The target is the Sulfurtransferase-like selenium metabolism protein YedF from Nitrospirota bacterium, possibly one domain of it.

Target sequence: MDRGRKGARKIEGLMSDTKAKDMLLVFATDSIGKEEDIGKVLVKGFFETIKTTKEIPHTIFFMNAGVNLTTRNIEIVSLLKELQAMGVEIFSCGTCLKYYGLEAELKVGYRGTTNHIVEGMKDFAKTVWIG

Starting minibinder, the first baseline: NYLDLLSPEQIRRFRRYYRRYGISAELPQDLVDYARSQGDAGHSYFRLRRAAKAVARRLGAPEREMSDLIQDLNGRTLFAFFEYFAENPEELRQ

Folding the sequences together gives this model.
């Protein structure tokens, strides 16, 4: 009991300087809203705004067509690398990467699974789903 | 039984990392204690990953190498690795 609390507090102390919001962002599209040019412009604006305001989520999980943003879309990959350098954890759905033939093309972050999303929904104070 | 979640190859990879970077035998128990303090979220992959990476950062061990080691795990399996080394501290001695 007292020892268990001491160990837990030790670990918590190592994480106390994290500035990210307690938020999981699931990004399931490469075009916000409908599949239109404006939706792609909005994706760029969204990540630029997060970077500029420093309102960063703890983790971004890309799935469905969103995996294009961590592979093919070099402009967004560049923005995501900047967010990663700010401490954001980035994942792309492995099944989705396989579906699009992009397994070898992941340029930022790590491969993850839908199991990680389900666990994350329980872990984070807020889960935001775009797409 | 958590041992059913663990492969010998993954245990060897964790052991190699822990030994190479001097992670003390008490830290796996601290990670178990942290996980249990989180209640229902104690097996959350993202919470445990963050904790594991924070430990690596504190010790000057490579966080990317830790991330690579755990990227394909789920939360229950990652917790099981903490448990394994907490219950088998001799694994971390030379």
């Amino acid at each position: 009991m007292d020892r268990g609390r001491k160990g837990a507090r030790k670990i918590e102390g190592l994480m106390s300087d994290t500035k990210a919001k307690d938020m999981l962002l699931v990004f399931a599209t490469d075009s916000i809203g409908k599949e239109e040019d404006i939706g792609k412009v909005l994706v760029k604006g969204f990540f630029e705004t997060i970077k500029t305001t420093k309102e960063i989520p703890h983790t971004i999980f890309f799935m469905n067509a969103g995996v294009n943003l961590t592979t093919r879309n070099i402009e967004i990959v560049s923005l995501l690398k900047e967010l990663q350098a700010m401490g954001v954890e980035i994942f792309s759905c492995g099944t989705c990467l396989k579906y699009y033939g992009l397994e070898a093309e992941l340029k930022v972050g790590y491969r993850g699974t839908t199991n990680h999303i389900v666990e994350g929904m329980k872990d984070f104070a807020k889960t935001v789903w775009i797409g | 039984n958590y041992l059913d979640l663990l492969s010998p190859e993954q245990i060897r990879r964790f052991r190699r990392y822990y030994r190479r970077y001097g992670i003390s035998a008490e830290l796996p128990q601290d990670l178990v204690d942290y996980a249990r303090s989180q209640g229902d979220a104690g097996h959350s992959y993202f919470r445990l990953r963050r904790a594991a990476k924070a430990v690596a950062r504190r010790l000057g061990a490579p966080e990317r190498e830790m991330s690579d080691l755990i990227q394909d795990l789920n939360g229950r399996t990652l917790f099981a690795f903490f448990e394994y080394f907490a219950e088998n501290p001799e694994e971390l001695r030379q």

The structures and the effects of every change here are calculated from modelled interfaces; none of them is measured in the lab.

## Mutant 1: D30S and D33L

Together, D30S and D33L bring a predicted loss, so the baseline stays as it is. Both positions lie on the binder's helix 2. In the baseline, D30 forms salt bridges with the target's R3 and K10 and sits against G7 and I11, while D33 pairs with R3 and rests on G4 and G7. In the mutant, S30 keeps only I11 and L33 only G4. The likely reason is charge: neither new side chain can answer the target's basic residues. The two changes come together, so their shares can't be separated.

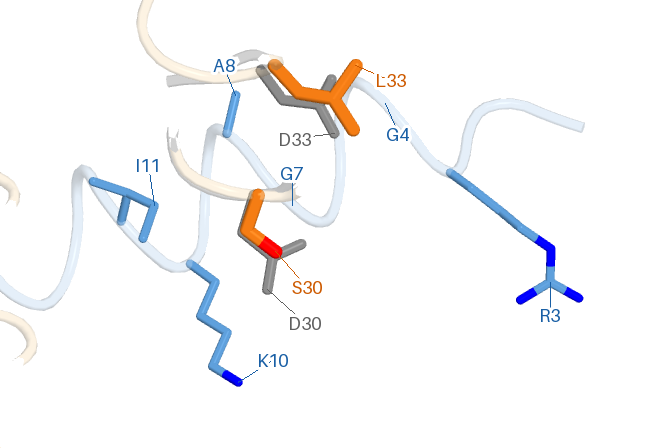
D30S and D33L with the target's R3, G4, G7, A8, K10 and I11; the old side chains are gray, the new ones orange and the target's residues blue. Here and below, any dashes link polar atoms that lie close in one sampled model; some don't hold up in repeat predictions, and the text doesn't count them.

## Mutant 2: D68R and N74D

D68R with N74D is predicted to weaken binding severely, and neither change is kept. D68, on helix 4, has only a marginal contact with the target's Y110; N74, in the loop before helix 5, has equally slight ones with N115 and E119. The model finds no reliable placement for the mutant on the target, so there are no new contacts to compare. Such faint starting contacts don't explain so large a drop.

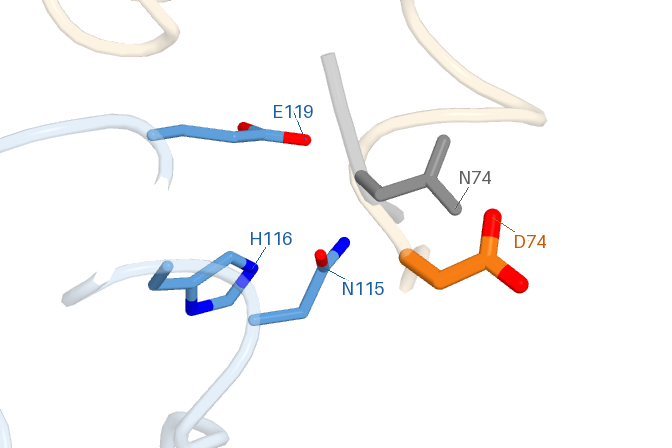
N74D laid onto the earlier design's pose, with the target's N115, H116 and E119.

## Mutant 3: Q71E

Predicted affinity falls sharply with Q71E, and the baseline keeps Q71. This helix 4 residue lies at the edge of the interface, just reaching the target's Y110, R111 and H116. The change swaps a neutral side chain for an acidic one of similar size. A negative charge near R111 might be expected to help, yet the modelled complex is no longer dependable. The contacts offer no explanation.

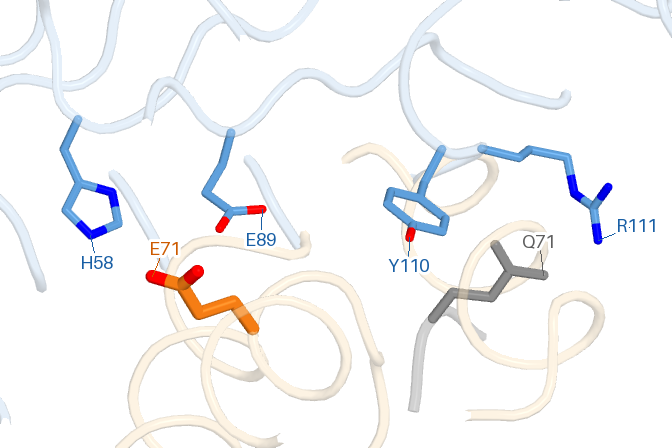
Q71E laid onto the earlier design's pose, with the target's H58, E89, Y110 and R111.

## Mutant 4: R64Y and N74G

R64Y and N74G together give a large predicted loss, and the baseline is unchanged. R64, on helix 4, grazes the target's Y110, and N74 again has only its slight contacts with N115 and E119. R64Y replaces a positive charge with an aromatic ring; N74G removes a side chain altogether. No trustworthy pose results, so the loss can't be traced to a contact or assigned to either change.

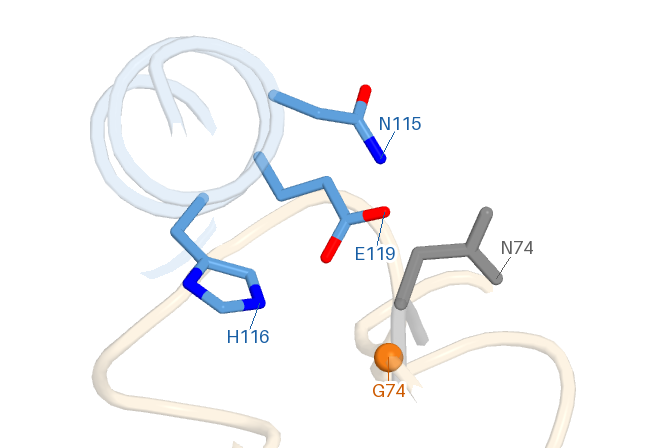
N74G laid onto the earlier design's pose, with the target's N115, H116 and E119.

## Mutant 5: Y45K

Y45K is predicted to weaken binding drastically, and the baseline retains Y45. This helix 3 residue sits in the middle of the interface, its ring against the target's F91 and H116 and its backbone hydrogen-bonded to E119. With lysine there, the model can't place the binder with confidence. A plausible reason is that a flexible, charged chain is a poor substitute for an aromatic ring beside F91, even with the acidic E119 nearby.

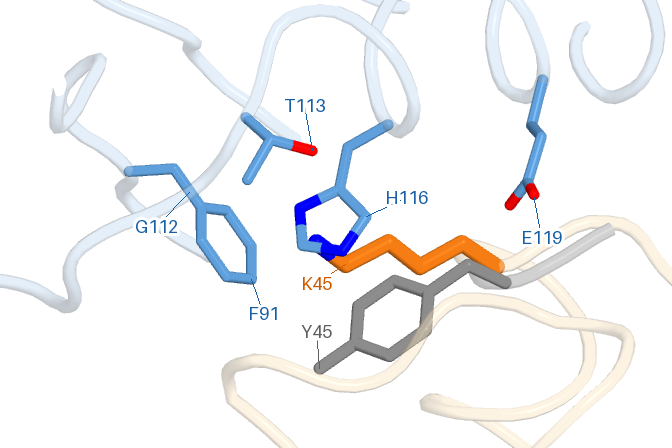
Y45K laid onto the earlier design's pose, with the target's F91, G112, T113, H116 and E119.

## Mutant 6: A41S and R50V

With A41S and R50V, predicted affinity is essentially unchanged, and neither change is carried forward. A41, in the loop before helix 3, only brushes the target's D123, and S41 does the same. On helix 3, R50 lies against M15 and H58; V50 keeps M15, gives up H58 and meets E89 instead. Y34 also picks up A8. Perhaps the small valine does enough here because R50 makes no salt bridge in this baseline.

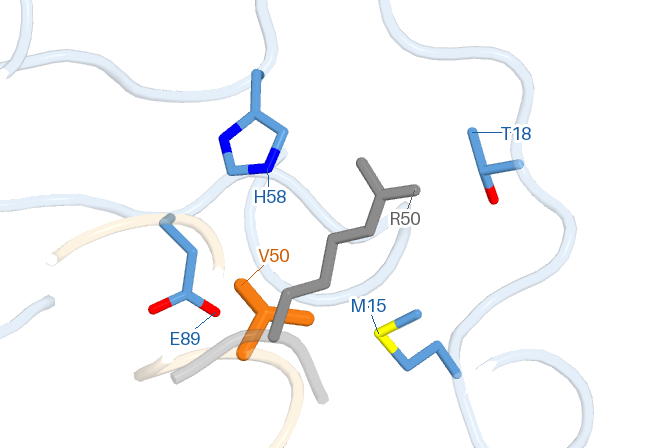
R50V with the target's M15, T18, H58 and E89.

## Mutant 7: D30Y

D30Y produces a predicted loss, so D30 stays. This time the helix 2 position changes alone. Y30 still touches the target's I11 but has lost the salt bridges with R3 and K10 and the contact with G7. The whole pose shifts: L31 and Y34 come away from I11, and D33 from G4, while R64 gains Y110. As with D30S, the missing negative charge probably matters, and here the added bulk may also disturb the helix.

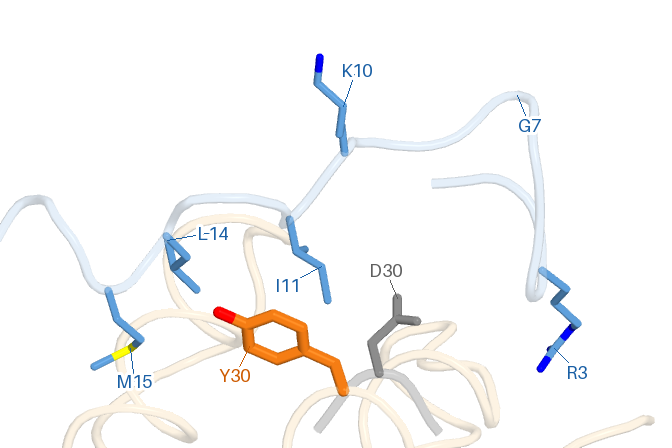
D30Y with the target's R3, G7, K10, I11, L14 and M15.

## Mutant 8: L31K and R47H

L31K with R47H is predicted to weaken binding by a wide margin, and the baseline holds. On helix 2, L31 lies against the target's I11, a greasy pairing. On helix 3, R47 forms a salt bridge with D123 and also hydrogen-bonds to its backbone. The mutant has no reliable pose. Lysine is ill suited to I11, and histidine is a shorter, less dependable positive charge than arginine, so either change could contribute; this mutant can't say which one does.

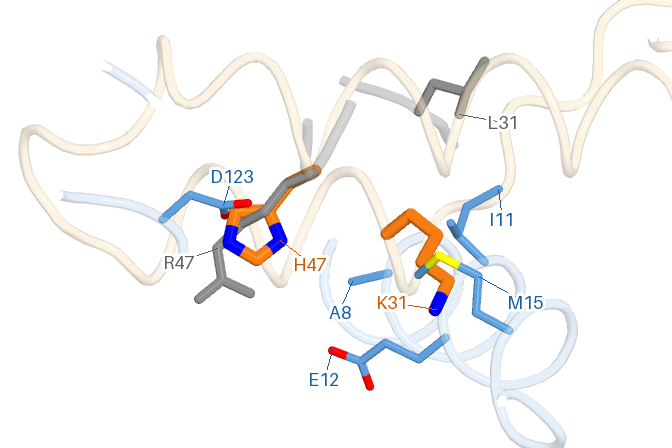
L31K and R47H laid onto the earlier design's pose, with the target's A8, I11, E12, M15 and D123.

## Mutant 9: Y45F

Y45F gives a predicted gain and becomes part of the baseline. The change removes only the hydroxyl from the ring. F45 stays against the target's F91 and H116, as Y45 did, though the backbone hydrogen bond to E119 is absent from this model. Set beside Y45K, the result suggests that this spot wants an aromatic ring and has no need of the polar group, which may be costly to bury.

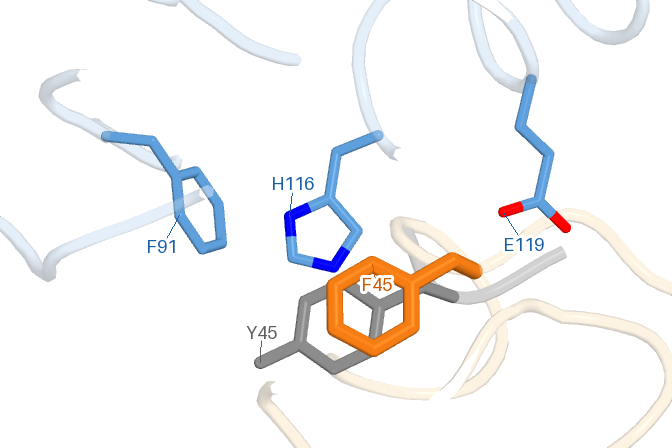
Y45F with the target's F91, H116 and E119.

## Mutant 10: F46W and N74D

Adding F46W and N74D to the F45 baseline raises predicted affinity again, and both changes are carried forward. F46, on helix 3, touches the target's T59, F91, H116, G120 and F124. W46 keeps all of these but G120, adds E119, and hydrogen-bonds to the backbone of H116. D74 has no lasting contact with the target, while the backbone of D68 gains a hydrogen bond to Y110. Tryptophan's larger ring system, with its polar NH, is the likelier source of the gain, but N74D is never tested alone.

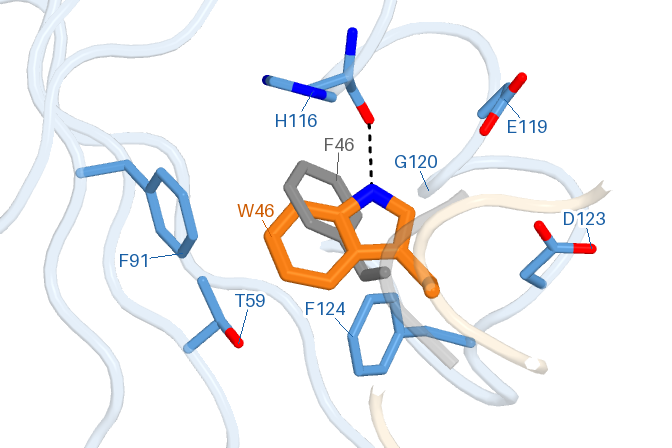
F46W with the target's T59, F91, H116, E119, G120, D123 and F124.

## Mutant 11: Q71E

On the new baseline, Q71E leaves predicted affinity about where it was, and Q71 is kept. The helix 4 side chain rests on the target's Y110 before and after the change, which fits the flat result. The same change was severely damaging on the starting design, so its effect seems to depend on the rest of the binder, for reasons the contacts don't reveal.

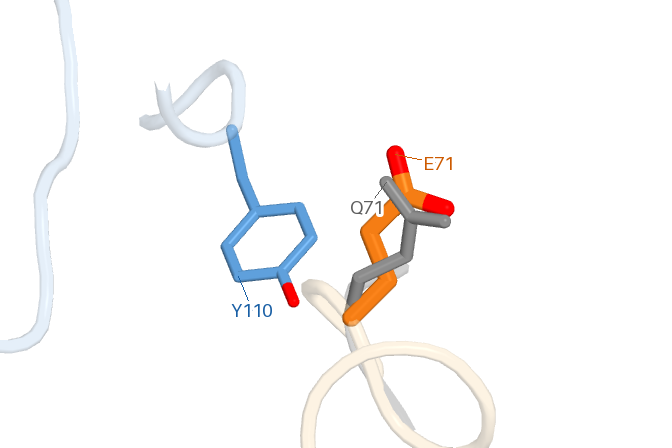
Q71E with the target's Y110.

## Mutant 12: D68R and D72M

D68R and D72M together lower predicted affinity, and the baseline stays put. D68 now hydrogen-bonds to the target's Y110 through both backbone and side chain; R68 merely leans on Y110. In the loop after helix 4, D72 has no lasting contact, whereas M72 reaches R111, G112 and T113. Backbone hydrogen bonds also appear from L73 to H116 and from G75 to E119, but R50 leaves F124, K53 leaves E89, and R57 loses its hydrogen bond to the backbone of L14. New contacts evidently don't guarantee a gain; the lost hydrogen bonds at position 68 may be part of the cost.

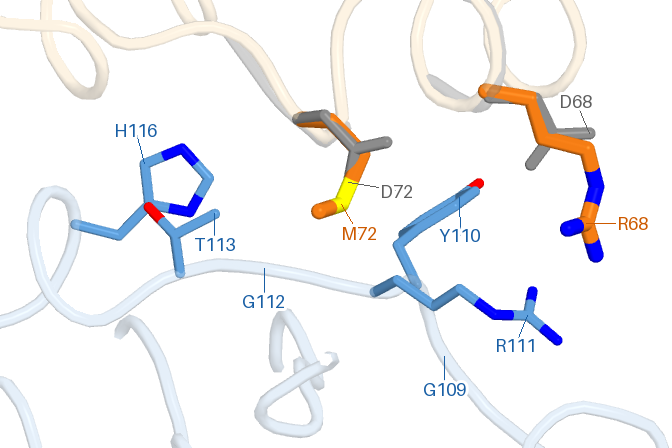
D68R and D72M, with the old binder laid onto the new pose and the target's G109, Y110, R111, G112, T113 and H116.

## Mutant 13: R47S

R47S causes a large predicted loss, so R47 remains. Tested alone, the helix 3 change replaces a long, positive side chain with a short, neutral one. R47's salt bridge with the target's D123 disappears, leaving S47 with only faint contacts to M15 and D123. Farther off, R57 loses its hydrogen bond to the backbone of D17, R64 its contact with Q84, and S67 its hydrogen bond to E89. The simplest inference is that the acidic D123 needs a positive partner.

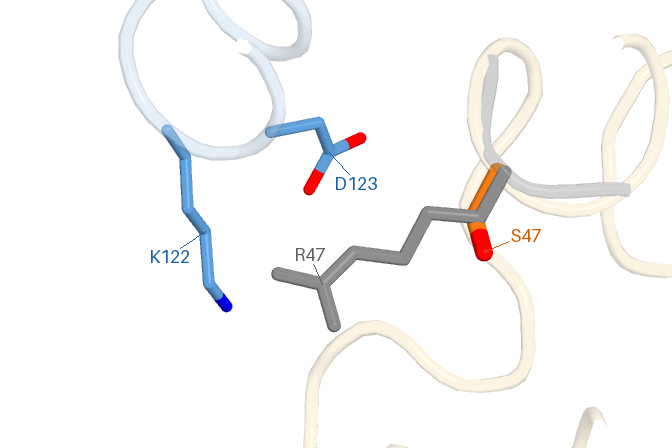
R47S with the target's K122 and D123.

## Mutant 14: F45E and R50V

F45E and R50V are together predicted to weaken binding greatly, and neither enters the baseline. F45 lies on the target's F91 and H116, with its backbone hydrogen bond to E119 present again. R50 now does more than in the starting design: it forms a salt bridge with D22, touches H58 and F124, and hydrogen-bonds to the backbone of D123. The mutant yields no dependable pose. A charged glutamate in place of the aromatic ring is a likely problem, as lysine was, but the loss of R50 may add to it.

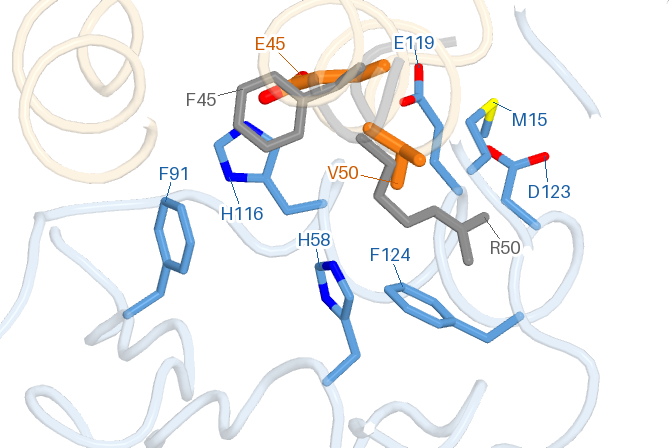
F45E and R50V laid onto the earlier design's pose, with the target's M15, H58, F91, H116, E119, D123 and F124.

## Mutant 15: D68R and Q71E

D68R with Q71E brings a predicted loss, and the baseline is kept. R68 again rests on the target's Y110 without D68's hydrogen bonds. E71 stays on Y110 and gains hydrogen bonds to R111 and H116; L73 and G75 gain backbone ones to H116 and E119. Against that, R50 loses D22, F124 and the backbone of D123. Since Q71E alone is neutral on this baseline, suspicion falls on D68R, though the two changes could also interfere with each other.

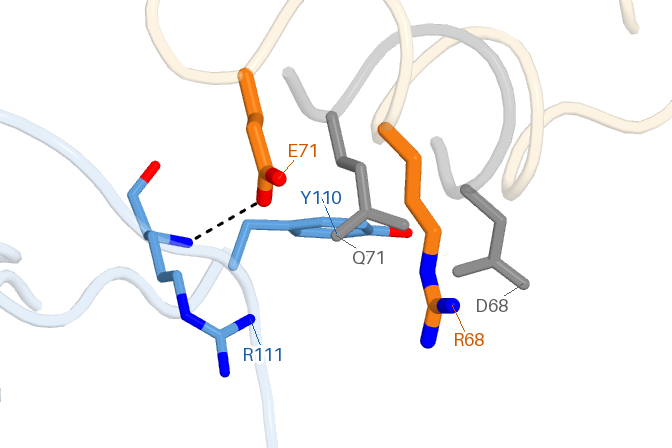
D68R and Q71E with the target's Y110 and R111.

## Mutant 16: D72M

Predicted affinity is lower with D72M, and D72 stays. Neither the aspartate nor the methionine has a lasting contact with the target. The differences lie elsewhere: R50 loses its hydrogen bond to the backbone of D123, R57 its bond to the backbone of D17, and S67 its bond to E89. How a loop change leads to these losses isn't clear from the contacts.

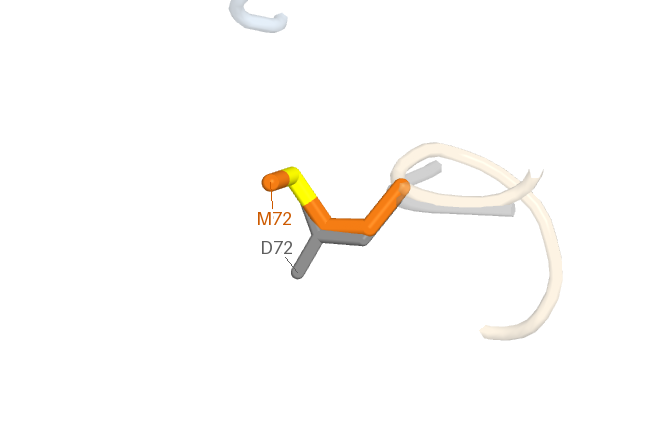
D72M, with no target residue close enough to be drawn.

## Mutant 17: F79A

F79A is predicted to weaken binding, so F79 is retained. This helix 5 residue doesn't touch the target before or after the change, and the one contact lost is R57's hydrogen bond to the backbone of D17. Removing a large aromatic side chain could disturb the binder's own packing, but the interface contacts can't confirm that.

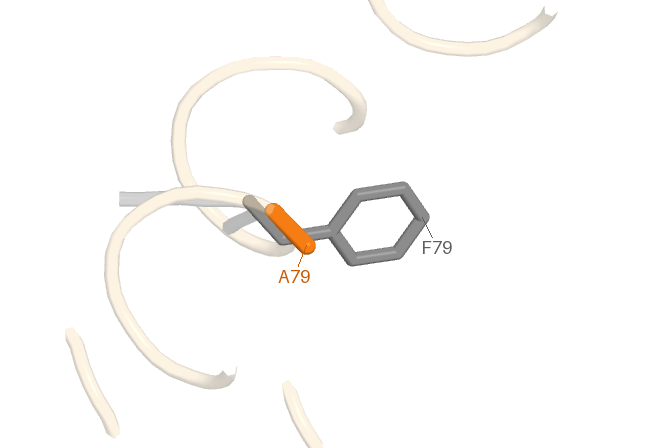
F79A, with no target residue close enough to be drawn.

## The final baseline

The best design overall is the starting binder with Y45F, F46W and N74D. Its predicted affinity is far higher than that of the start.

Final sequence: NYLDLLSPEQIRRFRRYYRRYGISAELPQDLVDYARSQGDAGHSFWRLRRAAKAVARRLGAPEREMSDLIQDLDGRTLFAFFEYFAENPEELRQ

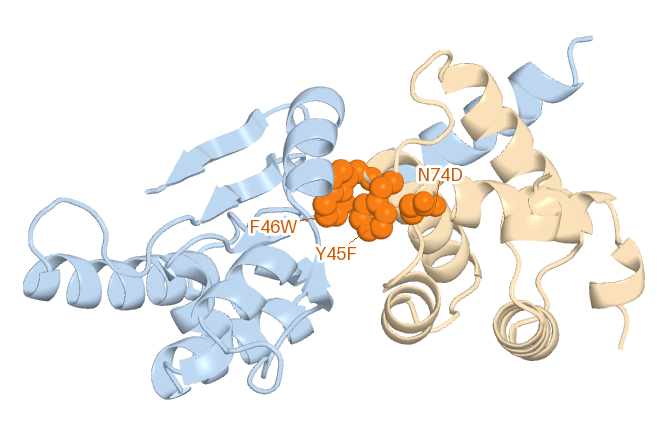
The whole final complex, with the target pale blue, the binder pale orange and the side chains that differ from the start shown as orange spheres.

## What this target wants from a binder

The predictions favor a binder whose helix 3 brings aromatic rings to the target's F91 and H116. Position 45 wants an uncharged ring: phenylalanine does better than tyrosine, lysine fails, and glutamate fails alongside R50V. Position 46 appears to reward tryptophan's larger surface, though that gain is shared with N74D.

Around this center, charges should match. R47 opposite D123 is the clearest case, since serine alone is very costly there. On helix 2, D30 suits the basic R3 and K10; both replacements lose, one of them together with D33L. L31 offers I11 a greasy partner, but its only test is tied to R47H. R50 is less settled: valine is tolerated with A41S in the starting design, while the final design gives the arginine more to hold.

At the edge, D68 looks better than arginine beside Y110, although D68R is always tested with another change. Q71E ranges from harmful to neutral depending on the baseline. The predictions also advise against D72M and F79A, even though neither original residue touches the target in the final design. The main things to avoid are charges at position 45, loss of the charged partners at 30 and 47, and the assumption that a residue without contacts is free to change.